The target was a VOC domain-containing protein: MDLFAGIPVTDLSRSAAWFDKLLGEVATFDPNDTERVWTLTDHAYVYAVVAPDDAGHGRATLFVDNLDEFLEAAAGRGVEPESSETYDNGVRKTIFRDPDGNEVGIGGGPTPENS

The starting binder was a nanobody, numbered sequentially along its chain: EVQLVESGGGLVQPGGSLTLSCAASGSDSRIVIAAWYRQAPGKKRELVAGITFDGRTSYMDSVKGRFTISRDNAKNSVYLQMNSLRAEDTAVYYCAALVSGYPSKLYWGQGTLVTVSS

Predicted starting complex, target first:
């Protein structure tokens, strides 16, 4: 089974720059001048698509193996979360907002205790 | 490893037609998104046509109405039907694709030459 998660945007160039910073070094493909695709796994993809009427209403959540590493790398590329939560079971979720206001959540397991 | 194999290029007169094919190798591989690019001598490689996982298609302006991109999932193949060919369509045509079930990278064919001349 393959997953393609579409995120509606108003400006592909601006949004692609933002997603490149969030996701880092992953393979990308522009099948046309209105879409850009980022690979997440061998079977999962996220894409930005120019759809002004829907822009800002997208929501996706990605769970990663090491949330702290993800967040540090994204911050190093210039993107930081808008908010974060830790749930009662220790699961953590951070919310990023793209340039149009779409929600992209990045979640992961509990943070190991320091020291 | 996955390979993309293009075929169908050749010499054709103006107004003629050609069908380019692109087939992906590999057990359980699936082309999920593909595009055709072309590069004429001394020019930049340009996107000609694209097809997404859900069958949506797009075309550069100069080929709209003349070229049709399509896919055949049973043959794991992508096609470019080129009609009403013009001298300006002369180029090496390349298939590019994302292929599921194999390492996440963009795969490219080696190219197939299309020459349009009288």
């Amino acid at each position: 089974m393959d997953l393609f998660a579409g995120i509606p945007v108003t400006d592909l160039s601006r949004s692609a720059a933002w997603f490149d910073k969030l996701l880092g070094e992953v393979a990308t493909f522009d099948p046309n001048d209105t879409e850009r695709v980022w690979t997440l796994t061998d079977h999962a993809y996220v894409y930005a698509v120019v759809a002004p009427d829907d822009a800002g209403h997208g929501r996706a959540t990605l769970f990663v193996d090491n949330l702290d590493e993800f967040l540090e790398a994204a911050a190093g590329r210039g993107v930081e979360p808008e908010s974060s939560e830790t749930y009662d079971n220790g699961v953590r979720k951070t919310i990023f907002r793209d340039p149009d206001g779409n929600e992209v959540g990045i979640g992961g397991g509990p943070t190991p205790e320091n020291s | 490893e996955v390979q993309l194999v293009e075929s169908g290029g050749g010499l054709v007169q103006p107004g003629g037609s050609l069908t380019l094919s692109c087939a992906a190798s590999g057990s359980d591989s699936r082309i999920v998104i593909a595009a055709w690019y072309r590069q004429a001598p001394g020019k930049k490689r340009e996107l000609v046509a694209g097809i997404t996982f859900d069958g949506r298609t797009s075309y550069m302006d100069s080929v709209k109405g003349r070229f049709t991109i399509s896919r055949d999932n049973a043959k794991n193949s992508v096609y470019l039907q080129m009609n009403s060919l013009r001298a300006e369509d002369t180029a090496v045509y390349y298939c590019a694709a994302l292929v599921s079930g194999y390492p996440s990278k963009l795969y490219w064919g080696q190219g197939t030459l299309v020459t349009v001349s009288s």

Every structure and every effect on binding described here was predicted by computer, not measured.

The first mutant, R30W, was predicted to bind the target worse than the starting design, our initial baseline. Arg30, in the binder's CDR1, had formed a salt bridge with target Asp2. With tryptophan there, the binder could not be placed reliably, and the loss of the positive charge was a plausible cause.

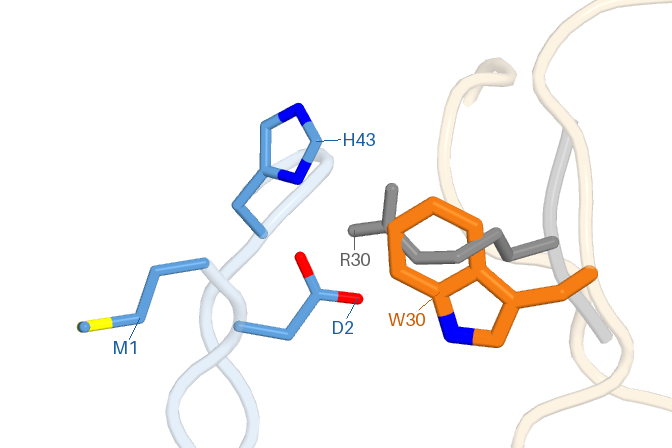
R30W is shown near target Met1, Asp2 and His43, with the old side chain in gray, the new one in orange and target residues in blue. Dashes in these pictures mark polar contacts in a single prediction; the discussion ignores those that don't recur across predictions.

When introduced into CDR2, F53L impaired predicted binding. The binder's Phe53 had rested against target Phe4 and Tyr47, while the leucine mutant found no convincing position. Leucine is hydrophobic too, so these aromatic neighbours probably needed the broad, flat face of a ring.

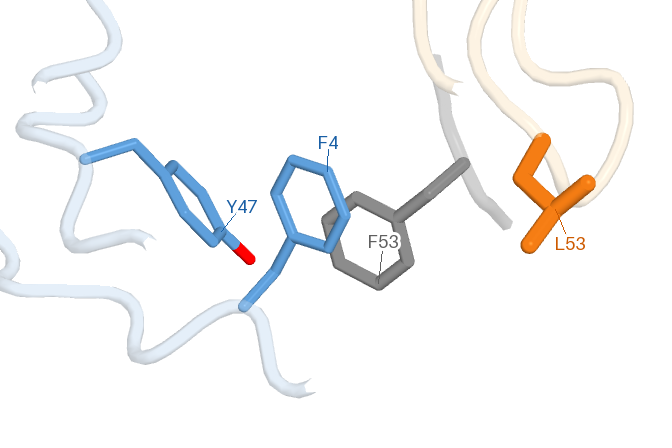
F53L is shown with target Phe4 and Tyr47.

In the calculations, K105S appeared to boost binding, and it became the baseline. Both side chains at this CDR3 position only grazed target Ala27. Next door, however, binder Ser104 gained a hydrogen bond to target Tyr45, while binder Ile33 lost its contact with target Phe4, and binder Leu98 lost those with target Val37 and Thr39. The benefit may have come indirectly, from the loop resettling.

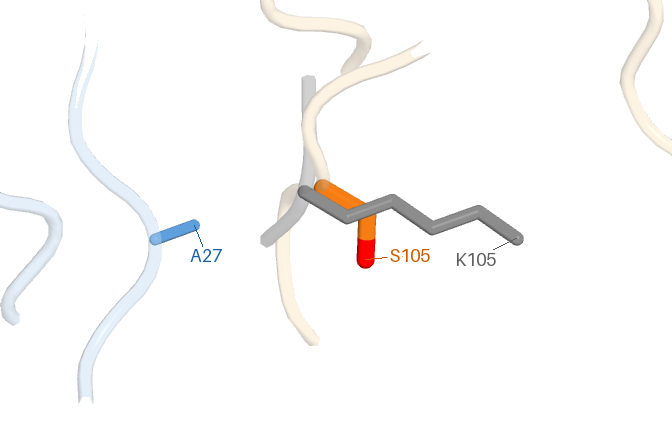
K105S is shown beside target Ala27.

Predicted binding by the A34Y mutant trailed far behind that of the baseline. Ala34 in CDR1 had scarcely reached target Phe29, and the mutant gave no dependable complex. This position usually points into a nanobody's core, where a tyrosine could well have disturbed the fold.

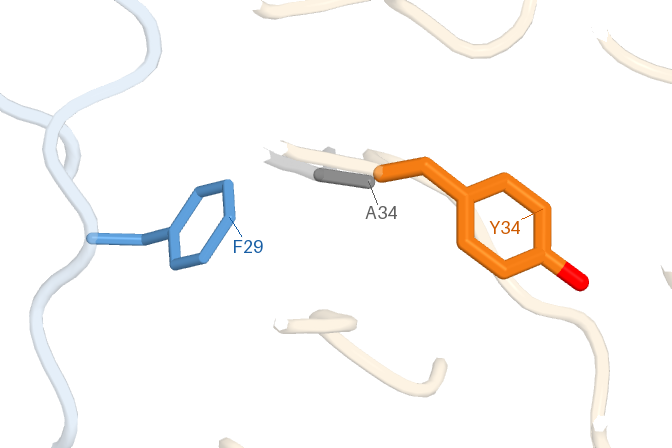
A34Y is shown near target Phe29.

With L98P, the computed affinity fell sharply. Leu98 in CDR3 had lain against target Phe29 and Tyr45, and no trustworthy arrangement emerged with proline. Proline lacks both leucine's reach and a backbone NH, so it may have spoiled the packing and the shape of the loop's base together.

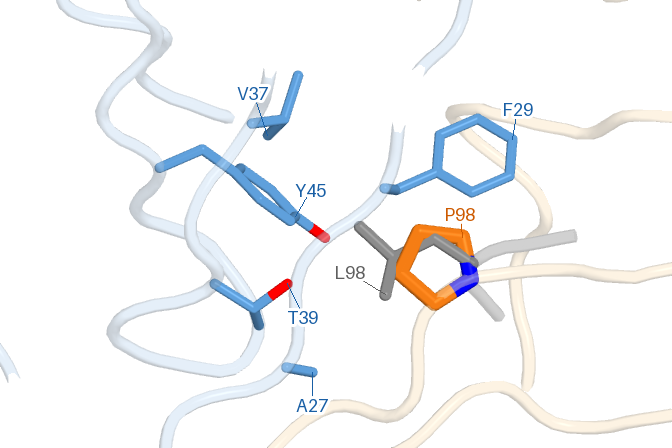
L98P is shown among target Ala27, Phe29, Val37, Thr39 and Tyr45.

With I33V installed, the nanobody was modelled as a superior binder, and the mutation joined K105S in the baseline. Ile33 in CDR1 had contacted target Phe29, Pro31 and Val37, of which valine gave up Pro31. Meanwhile, binder Leu98 picked up target Ala27 and Val37. Trimming a carbon perhaps let the neighbouring hydrophobic surfaces fit more closely.

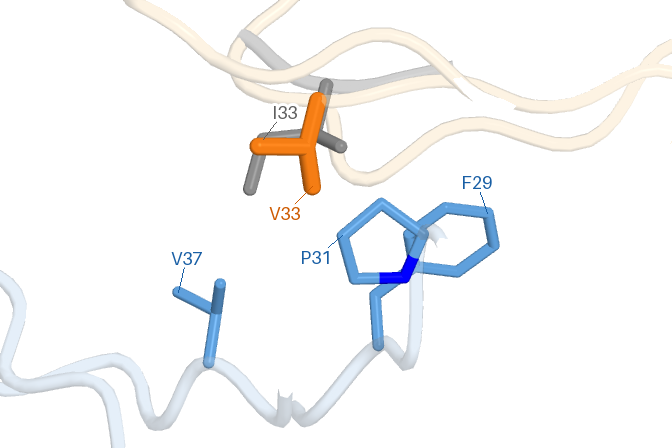
I33V is shown with target Phe29, Pro31 and Val37.

F53L, tried on this new baseline, made predicted binding far worse. The binder's ring had again been lying against target Phe4 and Tyr47, and again the leucine mutant's placement was uncertain. That strengthened the case for an aromatic side chain here.

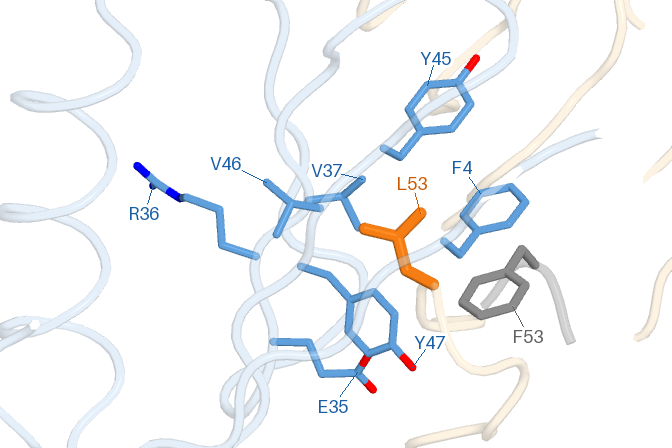
F53L is laid onto the earlier design's pose, near target residues including Phe4, Tyr45 and Tyr47.

Introducing A97D into CDR3 severely impaired modelled binding. Binder Ala97 had only brushed target Phe29, and the mutant yielded no reliable structure of the complex. So slight a contact explained little, but burying a negative charge at the base of the loop would likely have been costly.

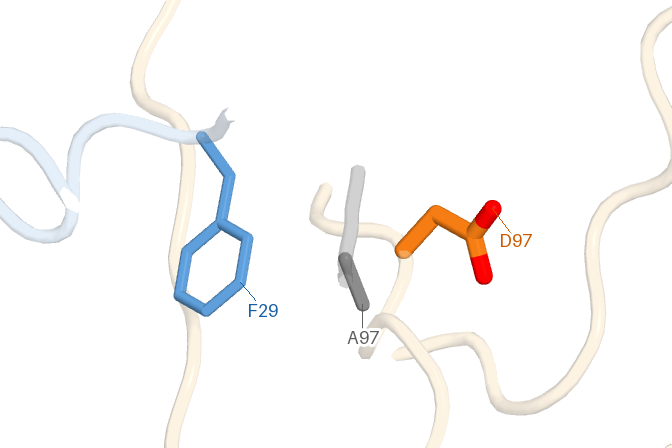
A97D is shown near target Phe29.

L106V appeared to strengthen predicted binding and was carried forward with K105S and I33V. Valine at this CDR3 position kept leucine's contact with target Phe29, while binder Leu98 let go of target Ala27. A compact hydrophobic side chain evidently sufficed, though the contacts did not explain the gain.

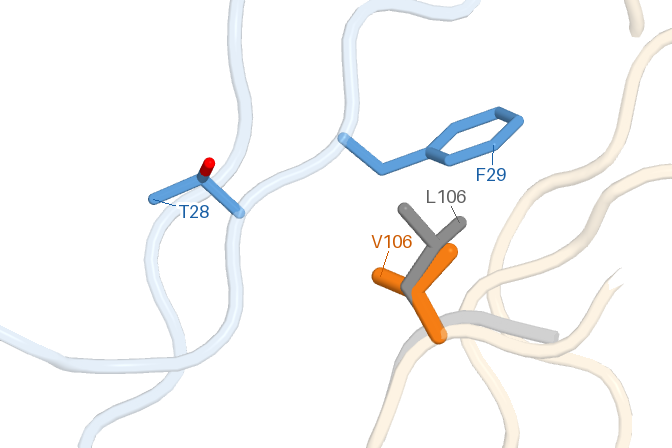
L106V is shown with target Thr28 and Phe29.

Computed binding by the A35V mutant fell well short of the baseline's. Ala35 in CDR1 had sat against target Phe29. Valine kept that contact and reached target Pro31 as well, but binder Val33 came away from target Val37. The large penalty suggested that the extra bulk acted as a wedge in an already snug spot.

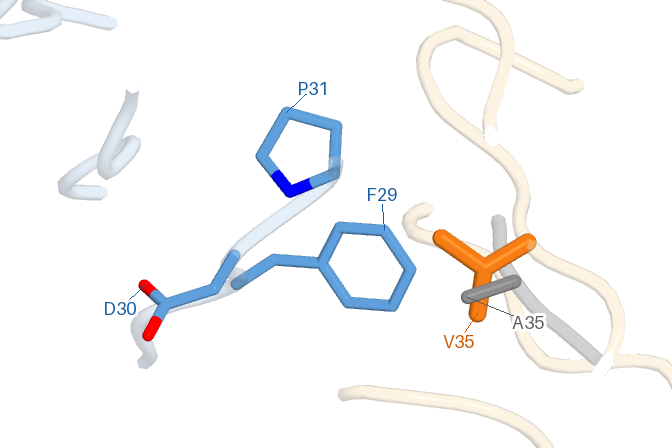
A35V is shown with target Phe29, Asp30 and Pro31.

With A34F, the expected affinity dropped steeply. Binder Ala34 had made only glancing contact with target Phe29 and Pro31, and the mutant had no well-defined binding position. Since phenylalanine fared like tyrosine, the ring's size seemed a likelier culprit than the hydroxyl.

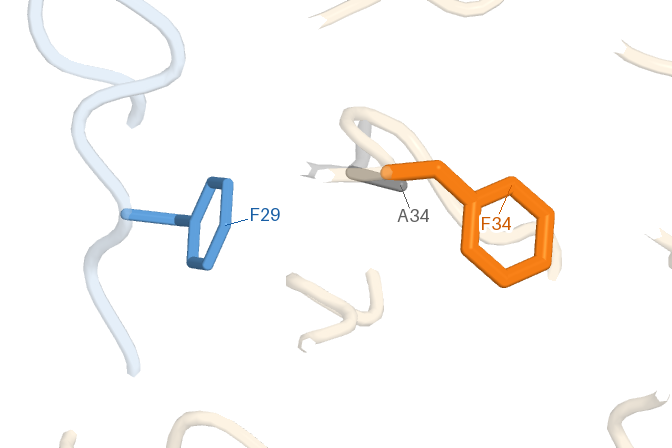
A34F is laid onto the earlier design's pose, near target Phe29.

With I51N in CDR2, the nanobody was predicted to be an inferior binder. Isoleucine had hardly met target Pro31, whereas the asparagine's backbone hydrogen-bonded to target Asn32, and the whole binder shifted. Binder Val33 and Ala35 gained contact with target Pro31, and binder Tyr37 bonded to the backbone of target Asp30. In exchange, binder Arg30 lost its salt bridge to target Asp2, and binder Val32 and Val33 parted from target Tyr45 and Phe29, respectively. The new contacts apparently did not repay those losses.

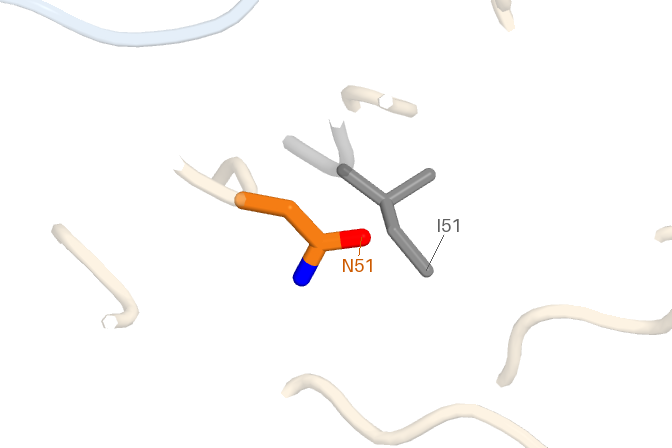
I51N is shown with no target residue close enough to be drawn.

S100I made the nanobody bind far worse in the prediction. Ser100 in CDR3 had skimmed target Asp42 and Tyr45, and isoleucine settled directly against that tyrosine. But target Tyr45 lost its packing with binder Val32 and its hydrogen bond with binder Ser104, and binder Val33 left target Val37. The larger side chain seemed to have displaced better partners.

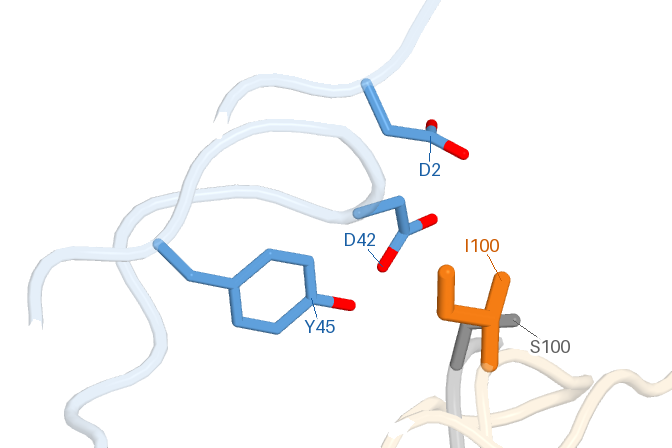
S100I is shown with target Asp2, Asp42 and Tyr45.

When R30Y was introduced, predicted binding weakened. The salt bridge from binder Arg30 to target Asp2 became a hydrogen bond from tyrosine. Taken with the tryptophan result, this suggested that the aspartate was better served by an opposite charge than by a neutral donor.

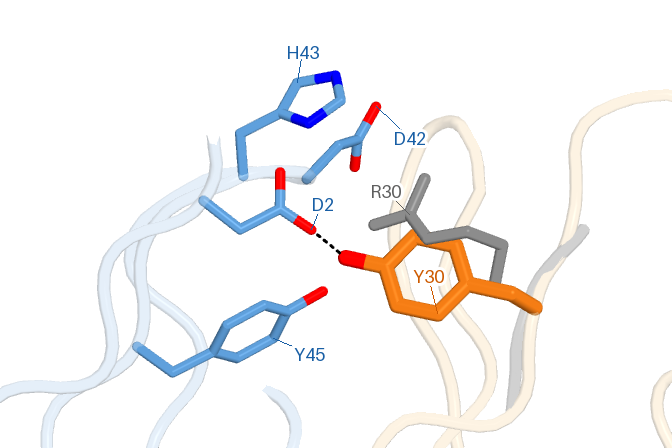
R30Y is shown with target Asp2, Asp42, His43 and Tyr45.

A34Y, repeated on the current baseline, appeared to compromise computed binding badly. Binder Ala34 had lain at the fringe of target Phe29 and Pro31, and once more the tyrosine mutant could not be positioned with any certainty. The intervening mutations had apparently made no room for a ring.

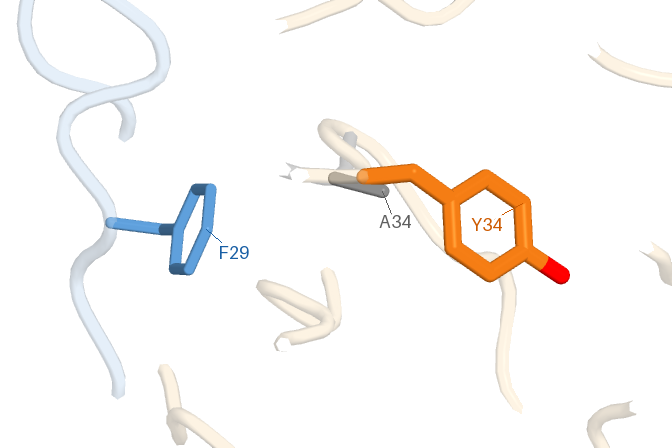
A34Y is laid onto the earlier design's pose, beside target Phe29.

Modelled binding by the Y102S mutant resembled that of the baseline, and the mutation was not kept. Tyrosine and serine alike made only marginal contact with target Asp42, so this CDR3 side chain probably contributed little.

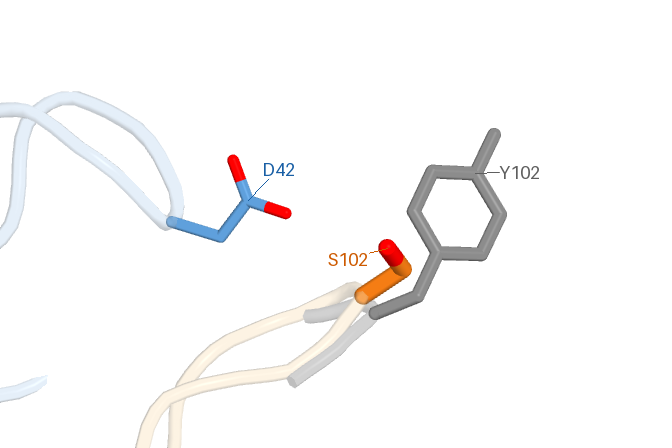
Y102S is shown near target Asp42.

With L98F, the predicted affinity fell a long way. Phenylalanine kept leucine's contacts with target Phe29 and Tyr45 and added Ala27, Thr28, Val37 and Thr39. Binder Ser100 gained a hydrogen bond to target Asp2, and binder Gly101 a backbone bond to target Asp42. Yet binder Val33 traded target Val37 for Pro31, and binder Ser104 lost its bond to target Tyr45. The ring may have forced a broader but poorer fit.

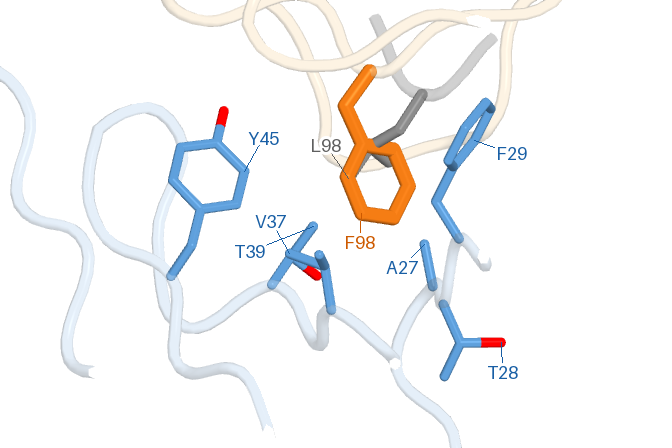
L98F is shown among target Ala27, Thr28, Phe29, Val37, Thr39 and Tyr45.

With G50F installed, the nanobody was computed to be a far inferior binder. Gly50 in CDR2 had been just within reach of target Pro31, and the mutant produced no credible complex. There was probably no space for a ring where there had been no side chain at all.

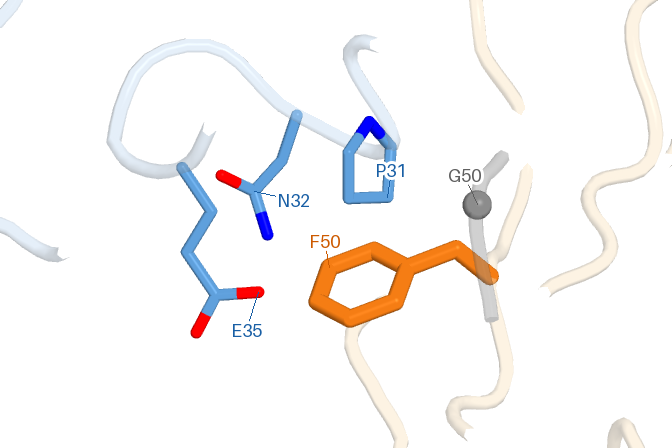
G50F is shown with target Pro31, Asn32 and Glu35.

The best design overall was therefore I33V/K105S/L106V: EVQLVESGGGLVQPGGSLTLSCAASGSDSRIVVAAWYRQAPGKKRELVAGITFDGRTSYMDSVKGRFTISRDNAKNSVYLQMNSLRAEDTAVYYCAALVSGYPSSVYWGQGTLVTVSS

It was predicted to bind far better than the starting design, although confidence in its modelled interface was only moderate.

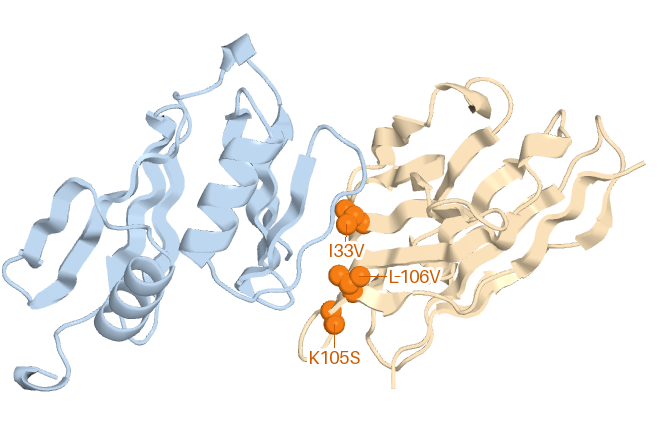
The final complex is shown with the target in pale blue, the binder in pale orange and the I33V/K105S/L106V side chains as orange spheres.

So what did this target want from a binder? The predictions favored compact hydrophobic side chains around target Phe29, supplied by binder Val33, Ala35, Ala96, Leu98 and Val106. They favored an aromatic ring at binder position 53 against target Phe4 and Tyr47, with binder Val32 nearby on target Phe4 and Tyr45. Among the polar contacts, they favored a positive charge at binder position 30 for target Asp2, and a CDR3 that let Ser104 hydrogen-bond to target Asp42 and Tyr45, with serine preferred to lysine at binder position 105. Binder Leu47, Thr52 and Arg56 met target Asn32, Pro31 and Glu35, respectively, though these positions were never varied.

In the binder, the predictions disfavored added bulk at positions 34, 35, 50 and 100, proline or phenylalanine at 98, aspartate at 97 and asparagine at 51. Extra contacts were repeatedly a poor bargain when they disturbed the existing fit against target Val37 or Tyr45.